Biochemist: The target is a Roadblock/LC7 domain-containing protein from an unclassified Okeania, possibly just one domain of it. Where does our 94-residue minibinder sit?

Target: MSPDTPTVLHDLTFDIQSILGAAVFDCNGLPKDYFTSAAYQDINWVQTAFQALGLRSLLISSLQLDTFQYAIVHGNEYCSIVTKQHHGYVAVIVTQRMFQLQAQPIIDWLKTIHPCLFAETSHLVKA

Starting binder: EIIELPGGRSAEIKRFGSKVEVIFKDGQKIEIYNFFRRESIEPWSEEKLKNLKKFLEEFIEIIEYSLKNSESLEEFFKIFSEKLDELFKKYFNQ

Structure prediction before any mutation:
């Protein structure tokens, strides 16, 4: 176990299989990597997650709000979660049902996960 | 507080402490959470609401423009980022 890399896969309080896709963004909010699963191969949701990052920038500037933490983008069947990390942003997409059941554990995990762990997650495939 | 946007798209914007919700006419909802609030967190002034409506109008126009003029996700990201930077320079970087 490396002290420089959080180990989050063995201490999860939610089912990792509920993560249908993931995306990694740089510190400017531009997407770098996409990950899909057999259950959800669409990457177009990343477009809406990127819009949410732009919206947060506008709201922070316009309303003089403090530091962004995370955003939730709700669709009909799916929900994406975008979180701030030290060197950028990470996002995942889950079903609305899984979000309603396990939102906080997933958000907490996203805040700390090292993005390289997405590639090590067996049901996720880099697109 | 409810902000209506031009072009038939309307959005509600609500504040709940550190959370801001934007709810679009098509049912899409974006919840944005911040860690700290400014010490002067008060009811939004009329001037701030006017500015917010203006910026949201232009933000939606940028989304529509970027969607119309892109054929891929990467092209969308490039166009949207450029237009958003122009918006910020126009209003915040004078």
């Amino acid at each position: 176990m490396s002290p420089d890399t959080p180990t989050v896969l063995h201490d999860l309080t939610f089912d990792i299989q509920s993560i249908l896709g993931a995306a990694v963004f740089d510190c400017n909010g531009l997407p770098k990597d996409y990950f899909t699963s057999a259950a959800y191969q669409d990457i177009n949701w990343v477009q809406t997650a990127f819009q949410a990052l732009g919206l947060r920038s506008l709201l922070i500037s316009s309303l003089q709000l403090d530091t962004f933490q995370y955003a939730i983008v709700h669709g009909n069947e799916y929900c994406s979660i975008v979180t701030k990390q030290h060197h950028g942003y990470v996002a995942v997409i889950v079903t609305q049902r899984m979000f309603q059941l396990q939102a906080q554990p997933i958000i907490d995990w996203l805040k700390t996960i090292h993005p390289c762990l997405f590639a090590e997650t067996s049901h996720l495939v880099k697109a | 507080e409810i902000i209506e946007l031009p072009g038939g798209r309307s959005a509600e914007i609500k504040r709940f402490g550190s959370k801001v919700e934007v709810i679009f006419k098509d049912g899409q909802k974006i919840e944005i959470y911040n860690f700290f609030r400014r010490e002067s967190i008060e009811p939004w002034s009329e001037e701030k609401l006017k500015n917010l409506k203006k910026f949201l109008e232009e933000f939606i126009e940028i989304i529509e423009y970027s969607l119309k003029n892109s054929e891929s996700l990467e092209e969308f990201f490039k166009i949207f980022s450029e237009k958003l930077d122009e918006l910020f320079k126009k209003y915040f970087n004078q």

Structural biologist: Against a helical stretch, Ile43 to Leu63, and the strand region from Asp66 to His74. All structures and outcomes here are computed predictions, untested by experiment. Each candidate is compared with the baseline, the best design so far.

Biochemist: In the binder's second helix, Leu84 rests against target Gly54. Is the L84S variant predicted to bind worse?

Structural biologist: Yes, far worse, with no reliable bound arrangement. Glycine leaves a hollow that leucine can fill, and small, polar serine probably cannot.

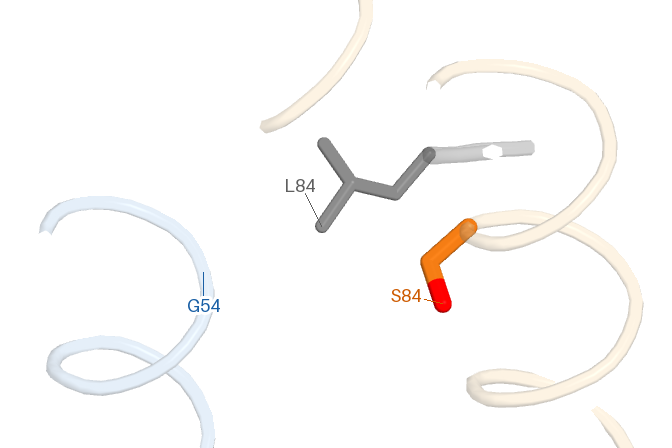
L84S near target Gly54, with the old side chain gray, the new one orange and target residues blue. These views use one predicted model apiece and draw its polar contacts as dashes; the text goes by what most predictions agree on, which may be fewer bonds.

Biochemist: Phe77, in the same helix, touches target Pro31, Tyr34, Val46, Gln47 and Phe50. Does predicted binding get worse or better with F77Y?

Structural biologist: Much worse, most likely. The binder finds no convincing placement, suggesting that this largely hydrophobic pocket cannot accommodate a hydroxyl.

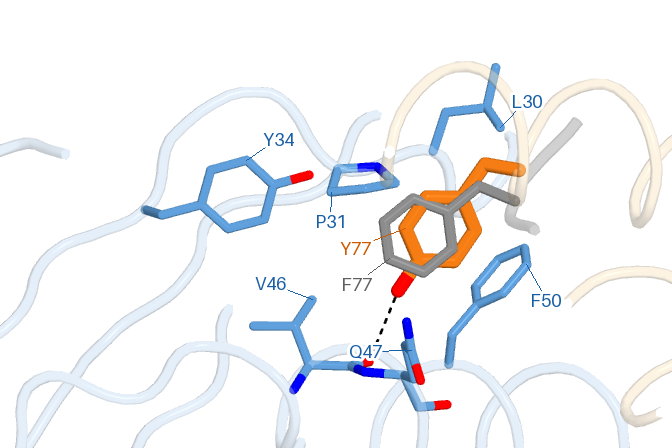
F77Y among target Leu30, Pro31, Tyr34, Val46, Gln47 and Phe50.

Biochemist: Take F35K with F76Y. Phe35, on the binder's pairing strand, touches target Gln69 and hydrogen-bonds to Thr67, backbone to backbone. Phe76, in the second helix, meets target Gln47 and Gln51. Does this candidate lose predicted affinity?

Structural biologist: No, it gains affinity and becomes the baseline. Lys35 keeps the backbone bond but leaves Gln69. Tyr76 stays against Gln47 and hydrogen-bonds to Gln51. A hydroxyl plausibly suits those amides, but neither change can be credited alone.

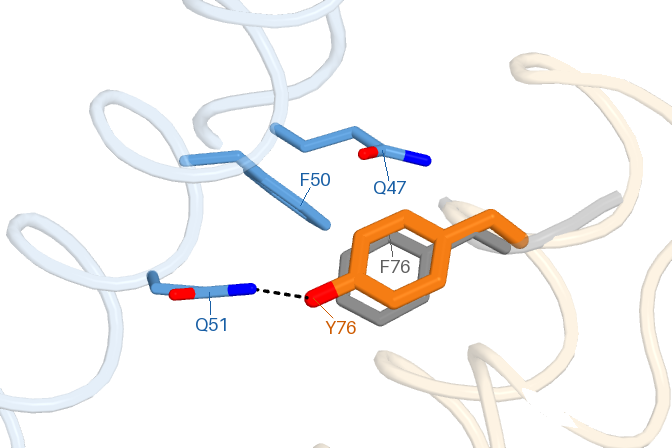
F76Y beside target Gln47, Phe50 and Gln51.

Biochemist: Asn34, on the pairing strand, touches target Leu65. Is modelled binding preserved with N34A?

Structural biologist: Preserved and improved, so we keep it. Ala34 still touches Leu65, binder Phe36 joins it there, and binder Lys35 gains a backbone bond with target Asp66. Binder Lys48 also reaches target Leu63. A smaller, nonpolar side chain may let the strand settle closer.

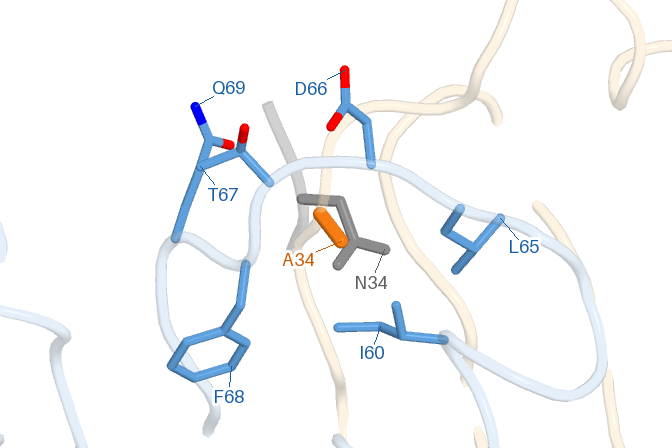
N34A near target Ile60 and Leu65 through Gln69.

Biochemist: Our Tyr76 leans on target Gln47 and bonds to Gln51. Does Y76R push predicted affinity up or down?

Structural biologist: Down. Arginine hydrogen-bonds to Gln47 but gives up Gln51. A flexible chain probably covers this surface less well than a ring.

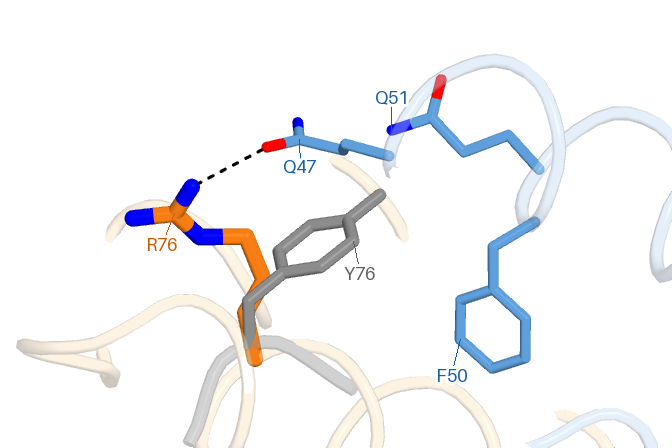
Y76R beside target Gln47, Phe50 and Gln51.

Biochemist: Phe92, near the end of the second helix, lies against target Ser61 and Ser62. Is F92Y expected to bind worse?

Structural biologist: No, about equally, so the baseline stands. Tyrosine keeps touching Ser61 and hydrogen-bonds to its backbone, perhaps offsetting the lost Ser62 contact.

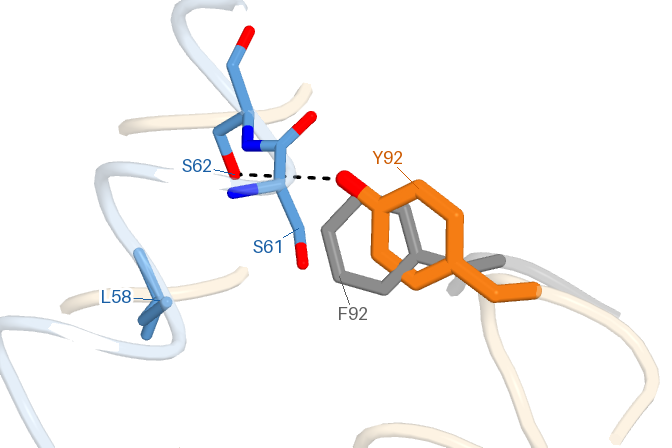
F92Y near target Leu58, Ser61 and Ser62.

Biochemist: In our first helix, Phe55 contacts target Leu58, Leu59 and Ser62. Can you tell me whether F55H makes modelled binding worse or better?

Structural biologist: Far better, most likely, and it joins the baseline. Histidine gives up Leu59 but stays against Leu58 and hydrogen-bonds to Ser62, while binder Phe92 gains contact with Leu58. A polar ring seems well suited to this boundary between greasy and polar surface.

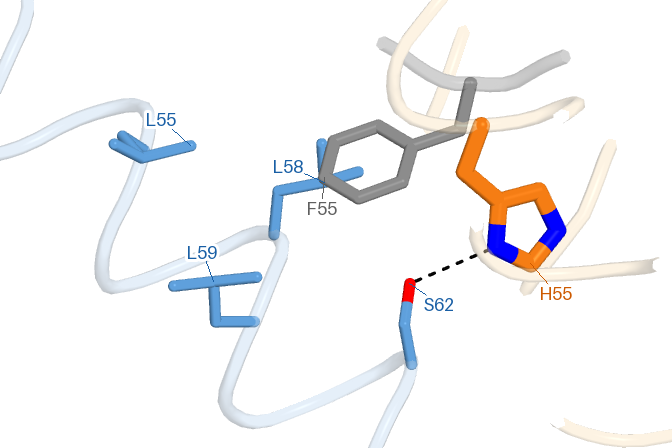
F55H among target Leu55, Leu58, Leu59 and Ser62.

Biochemist: Leu67, also in the first helix, only grazes target Gln47. Does L67V lose affinity?

Structural biologist: No, predicted affinity is preserved, with no gain worth keeping. Valine makes the same glancing contact, so this position probably contributes little.

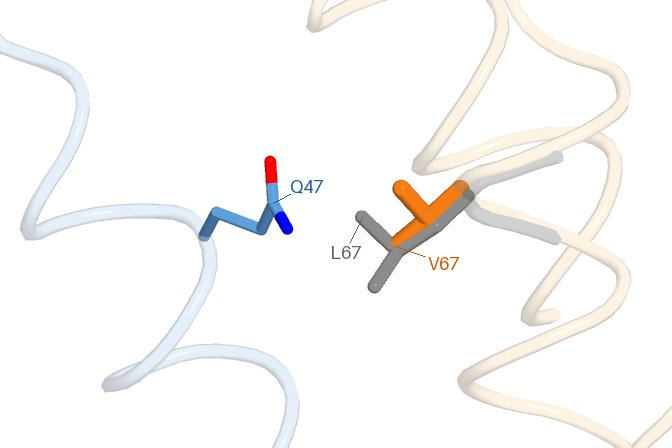
L67V near target Gln47.

Biochemist: Phe80, in the second helix, sits against target Phe50 and Gln51. Is binding preserved with F80Y?

Structural biologist: No, it's predicted to be reduced. Tyrosine keeps both partners, but binder Tyr76 no longer rests against Gln51. The added hydroxyl may crowd its neighbour.

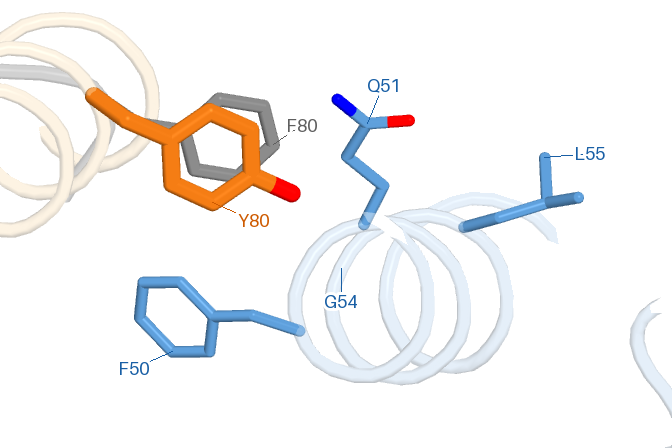
F80Y beside target Phe50, Gln51, Gly54 and Leu55.

Biochemist: Consider F80M with F88W. Phe80 has those same partners, and Phe88, farther along the helix, touches target Ser57 and Leu58. Does the pair push predicted affinity up or down?

Structural biologist: Down. Met80 retains only Phe50, and Trp88 merely brushes Ser57 and Ser61. Binder Tyr76 again loses its packing against Gln51. Either change could be spoiling the fit.

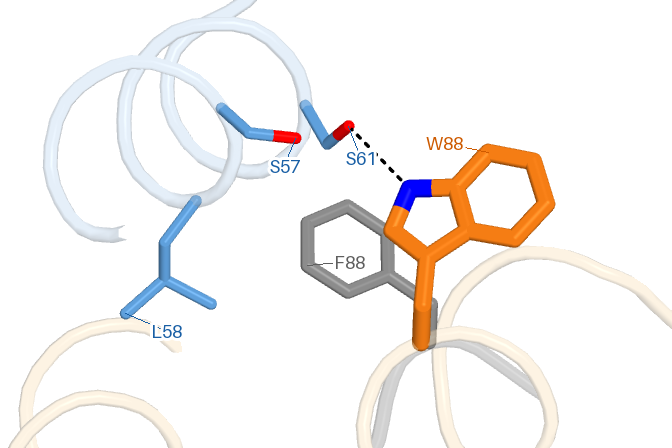
F88W near target Ser57, Leu58 and Ser61.

Biochemist: Leu73, early in the second helix, contacts target Ile43 and Gln47. Is L73Q going to bind worse?

Structural biologist: No, about equally in the prediction, so leucine stays. Glutamine hydrogen-bonds to the Ile43 backbone, apparently compensating for the lost packing.

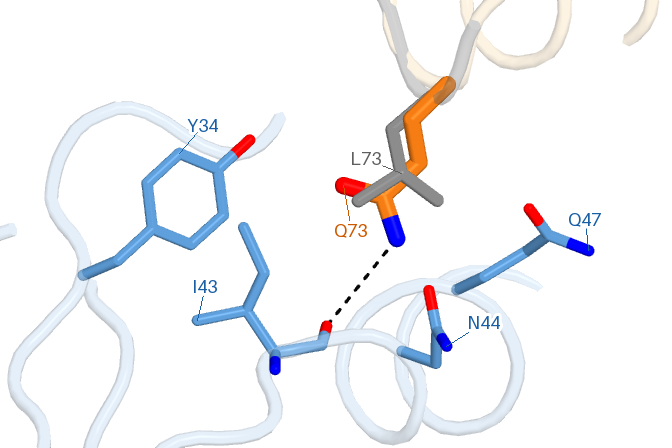
L73Q near target Tyr34, Ile43, Asn44 and Gln47.

Biochemist: Our Phe92 now touches target Leu58, Ser61 and Ser62. Does predicted binding get worse or better with F92L?

Structural biologist: Worse, most likely. Leucine makes no lasting contact with the target, probably because it lacks the ring's reach.

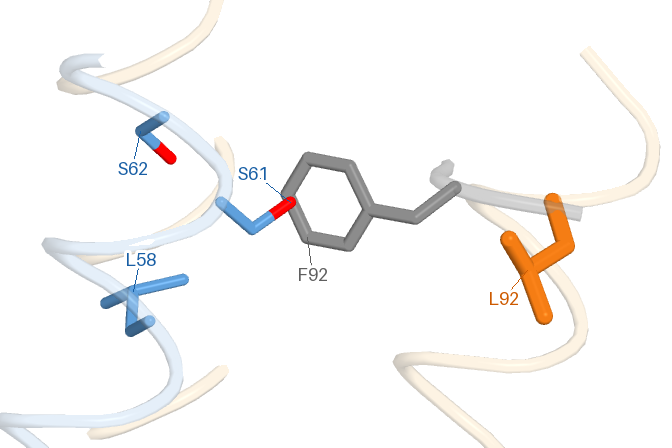
F92L near target Leu58, Ser61 and Ser62.

Biochemist: Lys48, in the first helix, lies against target Leu63. Does K48T lose affinity?

Structural biologist: No, modelled affinity is preserved, and the baseline stands. Threonine only skims Ser62 and Leu63, while binder Val20, Val22 and Phe24 settle against target Leu65, Leu59 and Leu55, respectively. The long side chain seems dispensable.

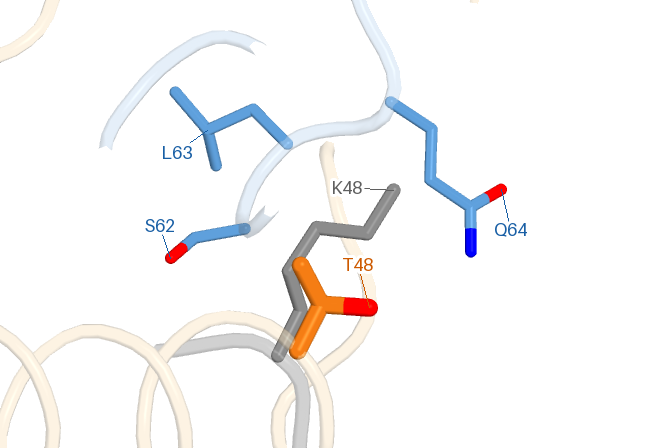
K48T near target Ser62, Leu63 and Gln64.

Biochemist: Take R37L with I63L. Arg37, on the pairing strand, touches target Asp66, and Ile63, in the first helix, touches target Gln51. Is predicted binding preserved?

Structural biologist: No, it's reduced. Binder Leu63 keeps Gln51, but Leu37 hardly reaches Asp66. Losing a positive charge near that acid may hurt, though the two changes cannot be separated.

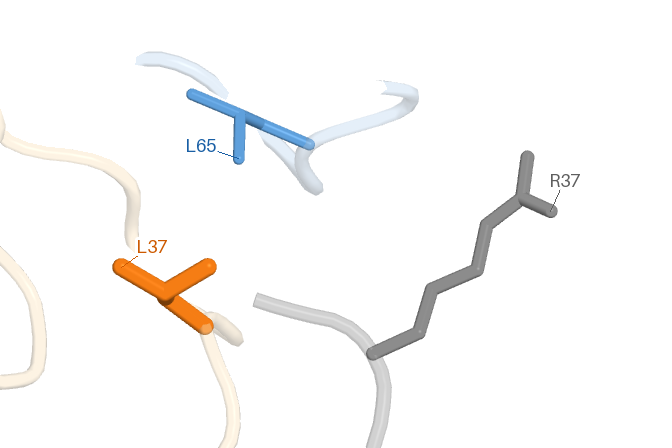
R37L near target Leu65, with the old binder overlaid on the new pose.

Biochemist: Glu31, on the pairing strand, shares a backbone bond with target Ile72, touches Ile72 and His74, and hydrogen-bonds to His74. I'd welcome your opinion on whether E31T pushes predicted affinity up or down.

Structural biologist: Neither direction, it seems, so glutamate stays. Threonine retains only the backbone bond, and binder Arg37 gains one with target Gln64. Backbone pairing may matter more here than the side chain.

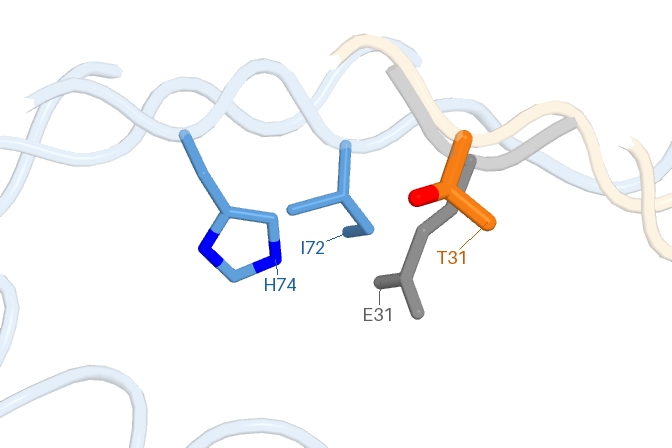
E31T beside target Ile72 and His74.

Biochemist: Back to our Phe92, against target Leu58, Ser61 and Ser62. Is F92I expected to bind worse?

Structural biologist: Yes, far worse. Like leucine, isoleucine holds no persistent contact, whereas tyrosine is tolerated, which points to a need for an aromatic ring. The contacts don't explain why isoleucine costs more than leucine.

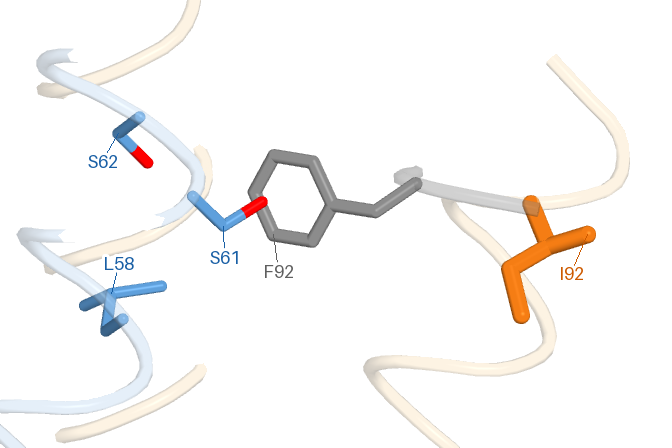
F92I near target Leu58, Ser61 and Ser62.

Biochemist: Lys29, in the loop before the pairing strand, touches target His74 and shares a backbone bond with it. Is predicted binding worse or better with K29D?

Structural biologist: Better, most likely, and we keep it. Aspartate only brushes His74, Gly75 and Asn76. Binder Val20, Val22 and Phe24 shift as they do with K48T, which brings no gain, so these contacts don't explain the improvement.

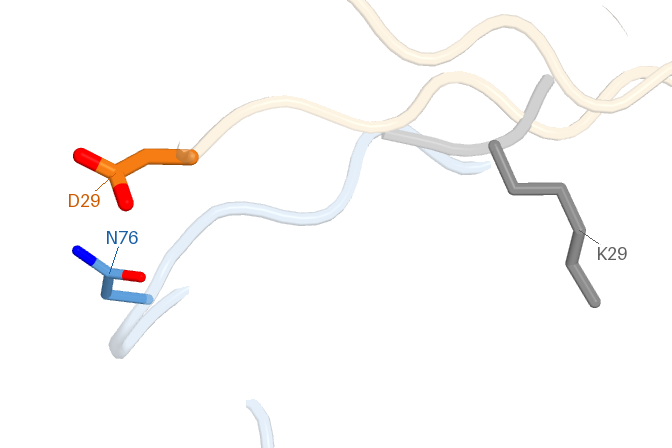
K29D near target Asn76, with the old binder overlaid on the new pose.

Biochemist: Which design is best overall?

Structural biologist: That last candidate, carrying K29D, N34A, F35K, F55H and F76Y. It is predicted to bind far better than the start, with a confidently modelled interface. Its strand pairing has slid along: binder Glu31 now pairs with target His74, and binder Tyr33 with target Ile72.

Final binder: EIIELPGGRSAEIKRFGSKVEVIFKDGQDIEIYAKFRRESIEPWSEEKLKNLKKHLEEFIEIIEYSLKNSESLEEYFKIFSEKLDELFKKYFNQ

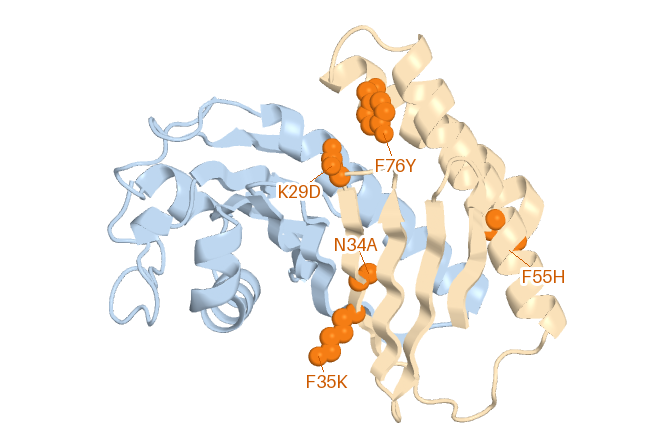
The whole final complex, with the target pale blue, the binder pale orange and side chains that differ from the start as orange spheres.

Biochemist: So what does this target want from a binder?

Structural biologist: The predictions favor a strand that pairs with the target's backbone between Asp66 and His74, with small alanine at binder position 34 and aspartate at 29 just before it. Alongside, hydrophobic side chains cover the target's helical face: binder Phe77 by Pro31 and Phe50, Phe80 by Phe50 and Gln51, Leu84 over Gly54, and an aromatic ring at 92 by Ser61. Binder Ile32, Phe36, Phe59 and Phe88 add further nonpolar cover.

Polar rings appear to suit places where they find a partner: binder His55 with target Ser62 and, less certainly, binder Tyr76 with target Gln51. Binder positions 31, 48, 67 and 73 tolerate the changes tried. The predictions argue against tyrosine at 77 or 80, serine at 84, arginine at 76, and leucine or isoleucine at 92, and against the pairs F80M with F88W and R37L with I63L.